Researcher: What surface of the target does this binder cover?

Modeller: It covers a patch on a bacterial BFN domain-containing protein, made of one face of a helix, neighbouring strands and a loop with consecutive prolines. The patch is largely nonpolar, with a few charged side chains. All structures and binding outcomes here are computer predictions, not measurements.

Researcher: The target sequence is: MDILGLSTSPSSGGAYALILNEVHGNRRLPIIIGTFEAQAIALELEHIKPPRPMTHDLLKNMVQAFGAEVHQVFINDLSEGTFFAKIIYDDNGEEREQDARPSDAIALAVRFDASIYVDSEILEEAGIVSDSEHEGDLSATPKEQKQTEEMSKLEKLESELQTAIDTENYEKAARLRDEIQKLKS

The starting minibinder, 67 residues long, is: SEEAIVREFEREGRRWLEENDPSNEEIQRFAMRFLRENAGDDEDLIDRLYPEFVFFLLMYRPLLRAQ

Computed backbone of the complex, before any changes:
Amino acid sequence: MDILGLSTSPSSGGAYALILNEVHGNRRLPIIIGTFEAQAIALELEHIKPPRPMTHDLLKNMVQAFGAEVHQVFINDLSEGTFFAKIIYDDNGEEREQDARPSDAIALAVRFDASIYVDSEILEEAGIVSDSEHEGDLSATPKEQKQTEEMSKLEKLESELQTAIDTENYEKAARLRDEIQKLKS
Amino acid sequence: SEEAIVREFEREGRRWLEENDPSNEEIQRFAMRFLRENAGDDEDLIDRLYPEFVFFLLMYRPLLRAQ
């Protein structure tokens, strides 16, 4: 996975979406992240050095002070709309793992120029295809019952998700994806 | 107040980006000049707001320019 970039809502005060791009494929993984982590990622990607080290700069410095090195980050789990990551680092010749939020793990990975991996099952579950055709044109027609009403909600959300992808509104796409998965559980 | 400084920066920064095509170095200089003019000698405030202001300009710049 490569970092495609950061996305924000056109309206002021929108949340930030970190967009990961599949290197040898057409899938993207949007992850909703906090402003502080988005700052840390954006500044490092643009090679901007603030006057004082930010938290993730300090974290890198402390890892290096112990003679360790981050080799890769692995997004390994998705549970109830929450992504989990592992930082895989070398500790003086021994490979170790540290649990982390994906935002913090990626902020550290860019500082070490480490590789970013996503479990294939997670990418299938939460990934977005950049050139996908509309799914479900042959979806079951809604019935008049309340049960049909819930299926109609799912169909509406999936349509809104496709529209958000088509317009590159990745923050909305990530929110809709998470809501859809909640309804399917 | 801090909120007033932030609000004014966002207004001035958006206008500046619409009228200019700045480099990363120009963005950094703009953010620092604004902070020196508006935060005075409050170095702690400058250190906290500088990365936020640079980040704002970086993110708003790509929105004005489609990749």
């Amino acid at each position: 996975m490569d970092i495609l970039g950061l996305s924000t809502s056109p309206s002021s005060g929108g949340a930030y979406a970190l967009i990961l791009n599949e290197v040898h494929g057409n899938r993207r993984l949007p992850i909703i992240i906090g402003t502080f982590e988005a700052q840390a990622i954006a500044l490092e990607l643009e090679h901007i050095k603030p006057p004082r080290p930010m938290t993730h700069d300090l974290l890198k410095n402390m890892v290096q002070a112990f003679g360790a090195e981050v080799h890769q980050v692995f997004i390994n789990d998705l549970s109830e709309g929450t992504f989990f990551a592992k930082i895989i680092y070398d500790d003086n010749g021994e490979e170790r793992e540290q649990d982390a939020r994906p935002s913090d793990a990626i902020a550290l990975a860019v500082r070490f120029d480490a590789s970013i991996y996503v479990d294939s099952e997670i990418l299938e579950e939460a990934g977005i295809v950049s050139d996908s055709e509309h799914e479900g044109d042959l979806s079951a027609t809604p019935k008049e019952q309340k049960q049909t009403e819930e299926m109609s909600k799912l169909e509406k959300l999936e349509s809104e998700l496709q529209t958000a992808i088509d317009t590159e509104n990745y923050e909305k796409a990530a929110r809709l994806r998470d809501e859809i998965q909640k309804l399917k559980s | 107040s801090e909120e007033a400084i932030v609000r004014e920066f966002e207004r001035e920064g958006r206008r500046w980006l619409e009228e200019n095509d700045p480099s990363n170095e120009e963005i950094q200089r703009f953010a620092m000049r604004f902070l020196r003019e508006n935060a005075g000698d409050d170095e702690d405030l400058i250190d906290r707001l500088y990365p936020e202001f640079v980040f704002f300009l970086l993110m708003y710049r790509p929105l004005l320019r489609a990749q």

How do they fit together?

Modeller: The binder's third helix supplies most contacts, including those of Tyr50, Phe55, Leu58 and Met59, while its second helix adds Asn24 and Gln28. Each step makes substitutions in the parent, meaning the best design so far.

Researcher: Would you label the Q28S and L58F variant a gain, a loss or neutral for binding?

Modeller: A large predicted loss, so the parent stays. The binder's Gln28 and Leu58 both rest against target Ile48, and Leu58 also meets target Glu46. Serine has less reach than glutamine, and phenylalanine may crowd a space that suits leucine. The variant cannot be placed reliably on the target, so both explanations are inferences.

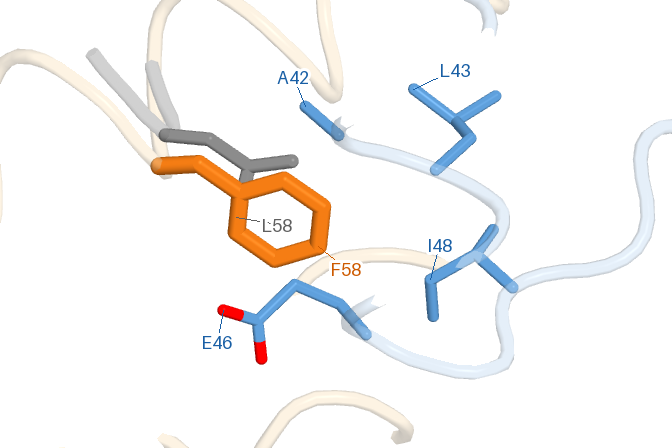
L58F is shown with the old side chain in gray, the new one in orange, and target Ala42, Leu43, Glu46 and Ile48 in blue. Dashes in these pictures mark polar contacts in a single prediction; the text follows the consensus of the predictions, so the two can differ.

Researcher: How would binding shift if the binder took on R14S and F55T?

Modeller: It is predicted to weaken, and neither substitution is kept. Binder Arg14, in the first helix, has no lasting target contact, whereas Phe55 nestles against the target's Tyr16, Ala38, Gln39 and Ala42. No dependable bound arrangement emerges. Small, polar threonine probably cannot span strand and helix as the ring does, though R14S may contribute.

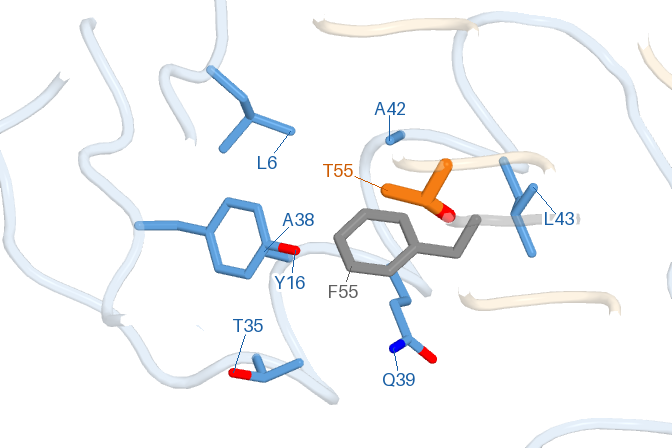
F55T is shown among target residues including Tyr16, Ala38, Gln39 and Ala42.

Researcher: Are P51L and F55H likely to make the binder stickier?

Modeller: No, it is predicted to be far less sticky, so the parent stands. The binder's Pro51 lies against target Met54, one helical turn from binder Phe55. Histidine keeps a ring but is more polar, and leucine adds bulk in place of proline. Either could spoil the fit, but the variant's position is too uncertain to tell.

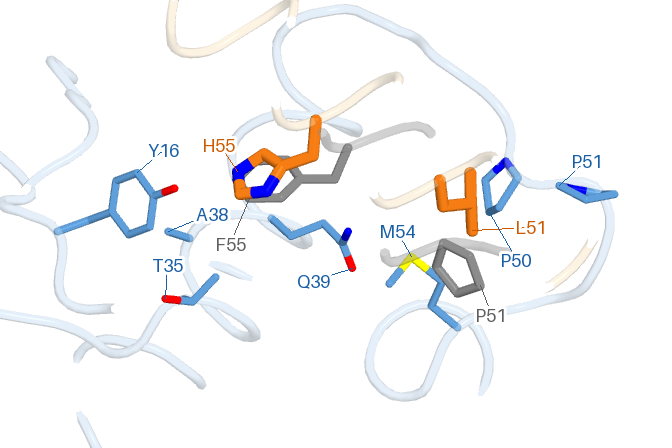
F55H and P51L are shown with target residues including Tyr16, Gln39, Pro50 and Met54.

Researcher: Assume Y50Q and L63I are introduced. Is binding predicted to drop?

Modeller: Yes, it is predicted to drop, and both are discarded. Binder Tyr50 covers the target's loop residues Pro50 and Pro51. With glutamine there, only the contact with target Pro51 remains, and the binder shifts. Its Ile63 grazes target Thr8, where leucine has no consistent contact. Aromatic rings stack well on prolines, so losing the ring is a plausible cause.

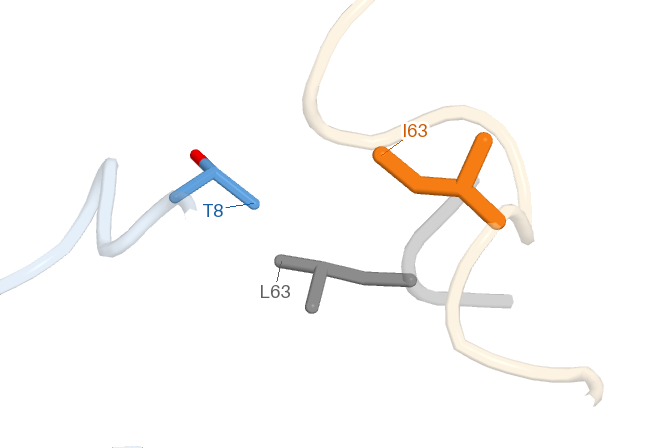
L63I is shown near target Thr8, with the old binder overlaid on the new pose.

Researcher: Is complex formation favoured or disfavoured by N24H with M59I?

Modeller: Strongly disfavoured in the prediction, leaving the parent in place. Binder Asn24 hydrogen-bonds to both the backbone and side chain of target Glu46 and leans on target Ile48. Binder Met59 lies across the target's Leu6, Thr8 and Tyr16. The variant has no trustworthy placement. Histidine may misalign those hydrogen bonds, and branched isoleucine may lack methionine's flexible reach.

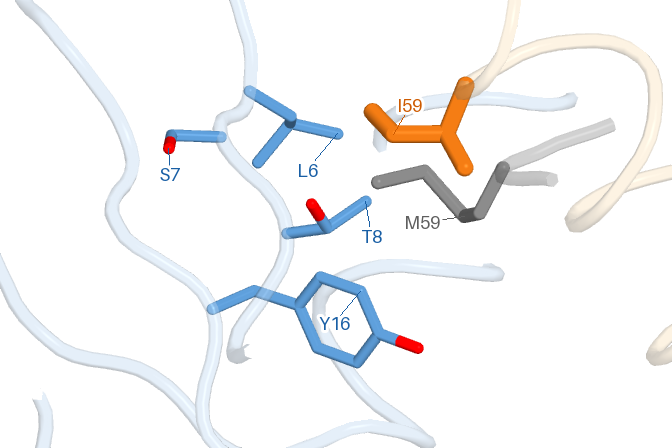
M59I is shown beside target Leu6, Ser7, Thr8 and Tyr16.

Researcher: Is M32L with L58A a gain, a loss or neutral?

Modeller: A large computed loss, and neither carries forward. Binder Met32, in the second helix, only brushes target Pro51, while binder Leu58 sits against target Glu46 and Ile48. Alanine would probably leave a gap there. Without a reliable complex or separate substitutions, however, the blame cannot be assigned.

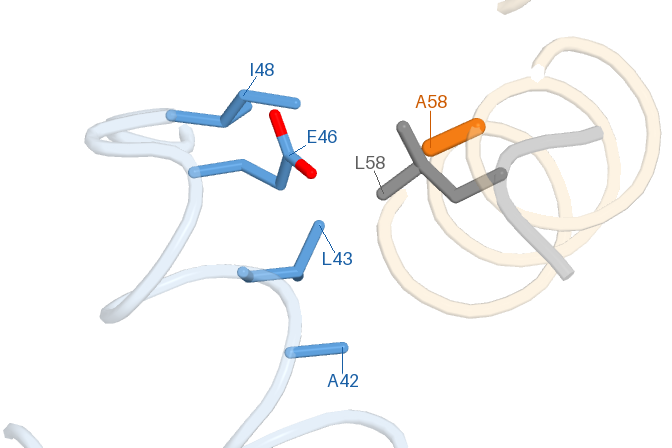
L58A is shown with target Ala42, Leu43, Glu46 and Ile48.

Researcher: How would binding respond to D47Y and F55V?

Modeller: It is expected to weaken sharply, so the parent is retained. Binder Asp47, in the third helix, lies against target Arg52, and tyrosine would be much bulkier there. Valine keeps binder position 55 nonpolar but may be too short to replace the ring against target Tyr16. The new contacts cannot be established.

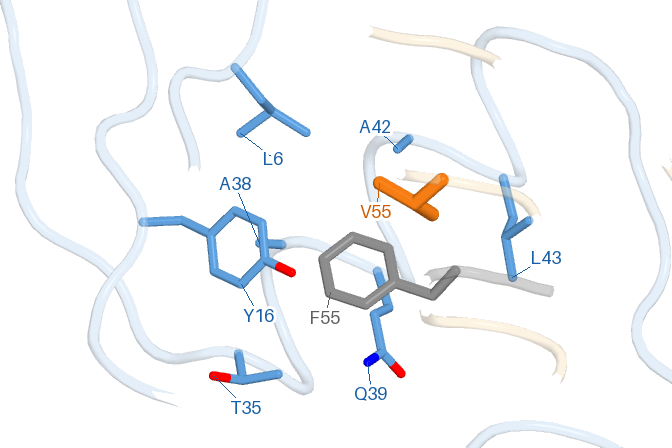
F55V is shown among target residues including Tyr16, Ala38, Gln39 and Ala42.

Researcher: Are D47N and E52R likely to make the binder stickier?

Modeller: Yes, it is predicted to be stickier, and this variant becomes the parent. Binder Asn47 meets target Arg52 as the aspartate does, and binder Arg52 skims target Gln39 as the glutamate does. The binder settles a little differently, but these contacts do not explain the gain. The pair removes two negative charges and adds a positive one, so broader electrostatics might matter.

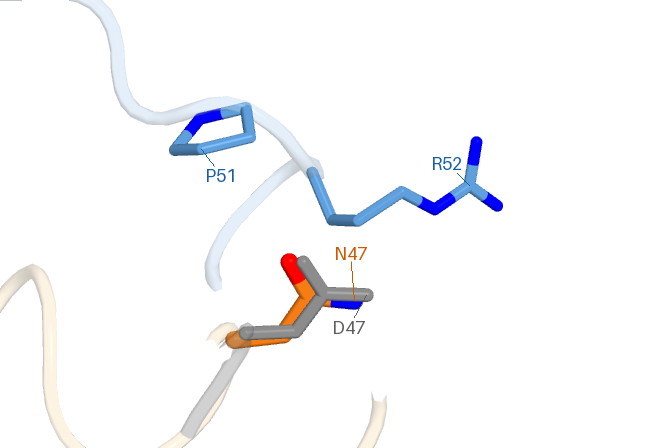
D47N is shown beside target Pro51 and Arg52.

Researcher: Suppose N24L and F55Y go in. Is binding predicted to drop?

Modeller: Yes, a steep drop is predicted, with no convincing bound position, so both are left behind. Leucine cannot form the side-chain hydrogen bonds that binder Asn24 offers target Glu46. Tyrosine adds a hydroxyl to binder Phe55, which could be costly to bury near target Ala38 and Ala42. The two effects cannot be separated.

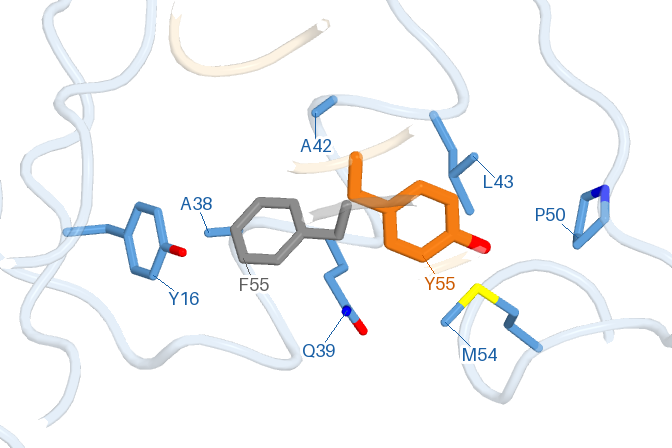
F55Y is shown with target residues including Tyr16, Ala38, Ala42 and Met54.

Researcher: Do N24R and M59E favour or disfavour the complex?

Modeller: They heavily disfavour it, as modelled, and the parent holds. Arginine might seem a natural partner for target Glu46, but it may be too long to reproduce the bonds of binder Asn24. Glutamate puts a charge where binder Met59 now covers target Leu6 and Tyr16. Where the variant would sit remains unresolved.

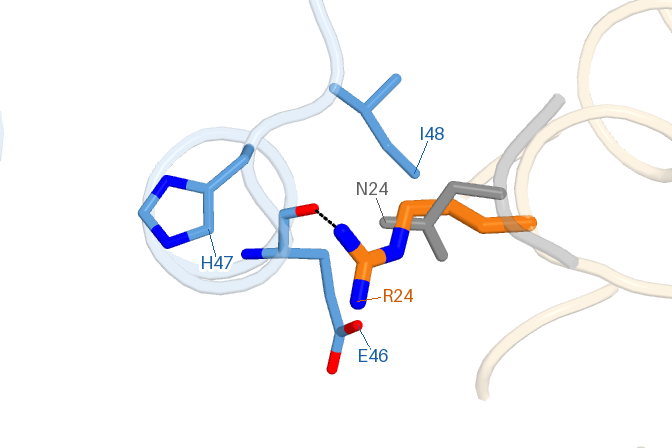
N24R is shown beside target Glu46, His47 and Ile48.

Researcher: How would you label Y50W with Y60Q: gain, loss or neutral?

Modeller: About neutral in the prediction, so the parent is unchanged. Binder Trp50 keeps tyrosine's contacts with target Pro50 and Pro51 and extends to target Ile48 and Lys49. However, binder Gln60 only grazes target Pro10, which Tyr60 rests against. The binder also moves, and its Val54 loses contact with target Leu43. These changes may cancel out.

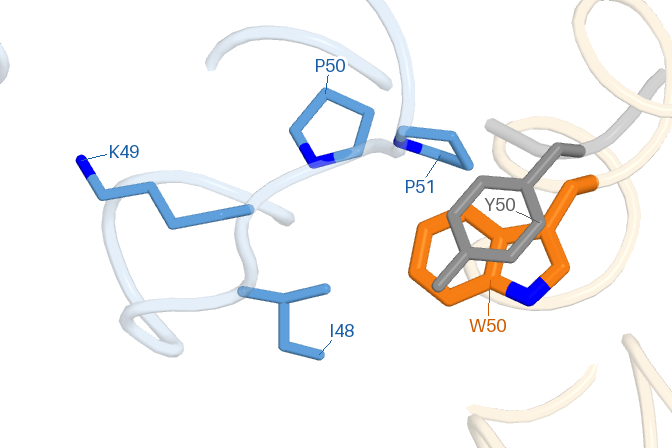
Y50W is shown with target Ile48, Lys49, Pro50 and Pro51.

Researcher: How would binding shift with R14K and L58F?

Modeller: It is predicted to weaken greatly, and the pair is dropped. R14K is a conservative change at a binder position with no stable target contact. That points toward phenylalanine fitting poorly where binder Leu58 meets target Glu46 and Ile48, as in the earlier L58F step, although there is no reliable complex to confirm it.

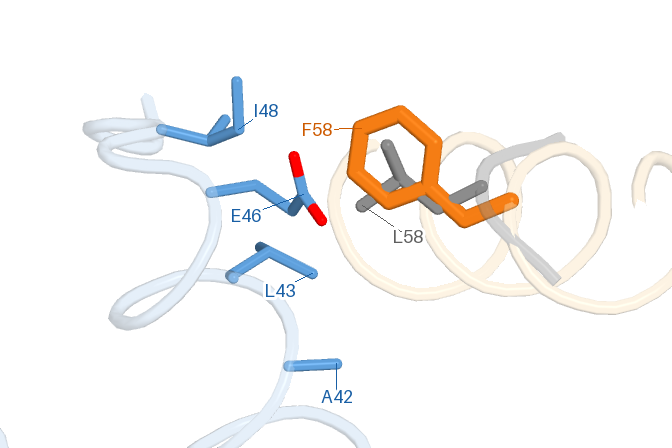
L58F is shown near target Ala42, Leu43, Glu46 and Ile48.

Researcher: Would R14K with Y50R make the binder stickier?

Modeller: No, it is computed to be much less sticky, with no well-defined placement, so the parent remains. Arginine replaces the binder's ring against target Pro50 and Pro51 with a flexible, charged chain. That probably suits the prolines poorly, and the same target loop already carries positive Lys49 and Arg52. A contribution from R14K cannot be excluded.

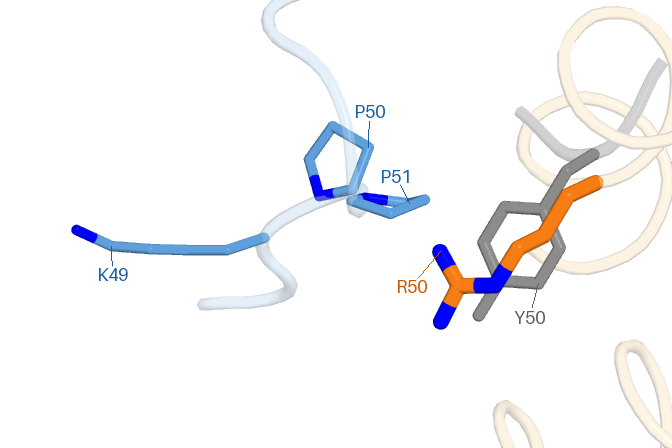
Y50R is shown beside target Lys49, Pro50 and Pro51.

Researcher: Assume Y50W and P62Q are introduced. Is binding predicted to drop?

Modeller: No, it is predicted to rise, and this variant becomes the parent. Binder Trp50 again extends beyond the target prolines to Ile48 and Lys49, and binder Val54 again loses target Leu43. This time binder Tyr60 is retained, and Gln62 hydrogen-bonds to the backbone of target Leu6, where proline has no persistent contact. The broader ring and new bond could both help, but neither substitution is tested alone.

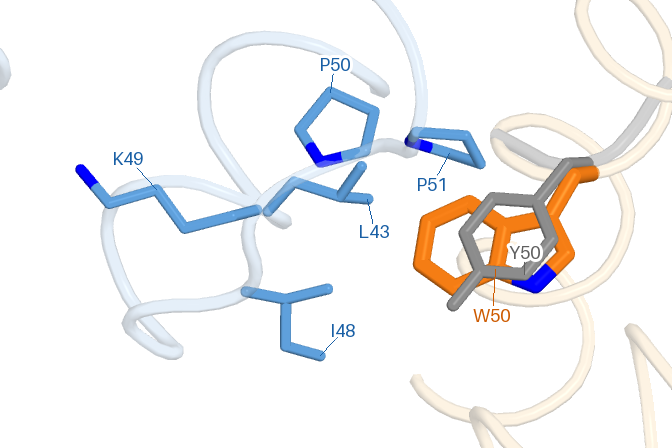
Y50W is shown with target Leu43, Ile48, Lys49, Pro50 and Pro51.

Researcher: Is complex formation favoured or disfavoured by N24Y and L58F?

Modeller: It is predicted to be strongly disfavoured, so neither is adopted. Binder Asn24 and Leu58 both converge on target Glu46 and Ile48. Two bulky rings would plausibly crowd that spot and disrupt its hydrogen bonds, though the variant yields no credible contacts to inspect.

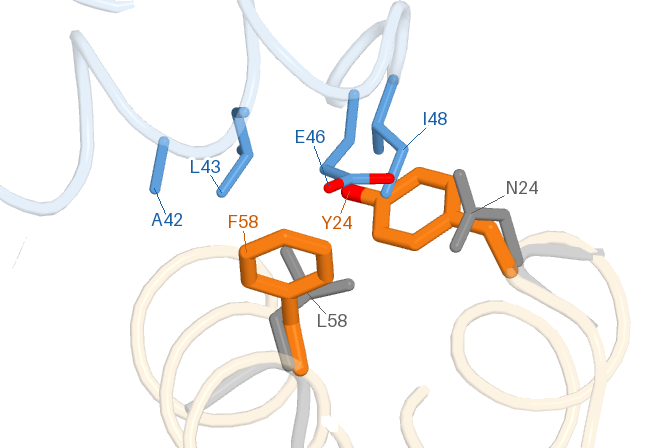
L58F and N24Y are shown with target Ala42, Leu43, Glu46 and Ile48, with the variant overlaid on the parent's pose.

Researcher: Is I5M with S23T a gain, a loss or neutral?

Modeller: Essentially neutral for predicted binding, and the parent stays. Binder position 5 is in the first helix and position 23 is in a loop. Neither holds a contact with the target before or after, which fits the lack of change.

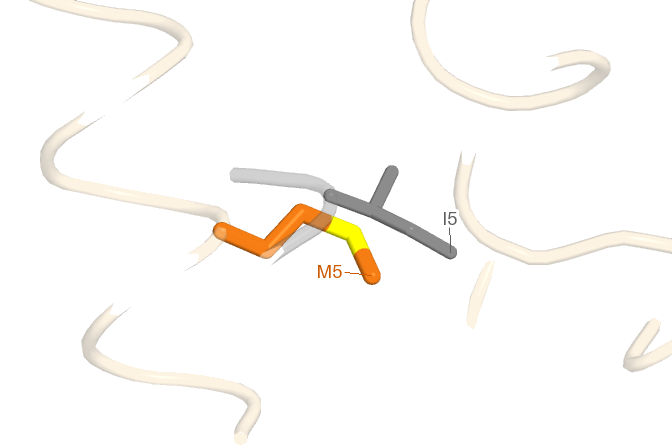
I5M is shown with no target residue close enough to be drawn.

Researcher: Which design is best overall?

Modeller: The one carrying D47N, Y50W, E52R and P62Q. Its predicted binding is far better than that of the starting design, and its interface is modelled with confidence. Its sequence is: SEEAIVREFEREGRRWLEENDPSNEEIQRFAMRFLRENAGDDEDLINRLWPRFVFFLLMYRQLLRAQ

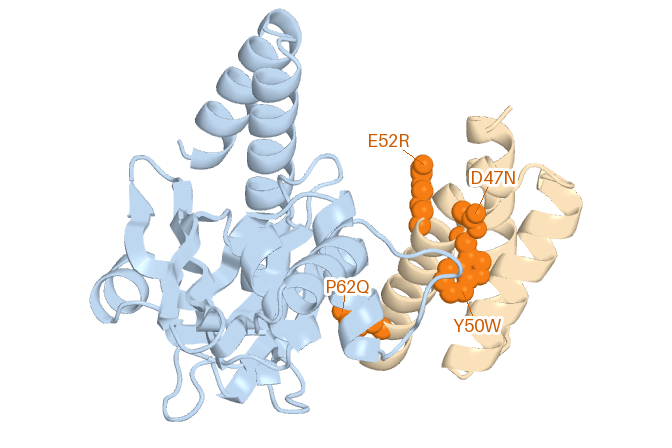
The final complex is shown with the target in pale blue, the binder in pale orange, and the D47N, Y50W, E52R and P62Q side chains as orange spheres.

Researcher: What does this target want from a binder?

Modeller: The predictions favour closely fitted nonpolar side chains supported by well-placed polar ones, although paired substitutions make each individual preference an inference. Binder position 55 appears to want phenylalanine between target Tyr16 and the target helix. Position 58 suits leucine against target Glu46 and Ile48, and position 59 suits methionine over target Leu6 and Tyr16. Position 50 suits a broad aromatic ring along the target's proline loop, tryptophan in the best design.

Around these, binder Asn24 hydrogen-bonds to target Glu46, binder Arg61 forms a salt bridge with that same glutamate, and binder Gln62 reaches the backbone of target Leu6. The binder's Gln28 and Val54 cover target Ile48, and its Pro51 meets target Met54. Binder Asn47 and Arg52 are favoured as a pair over the original acids.

On the binder, the predictions argue against replacing Asn24, putting smaller or more polar residues at 55, using alanine or phenylalanine at 58, using isoleucine or glutamate at 59, and giving up the aromatic ring at 50.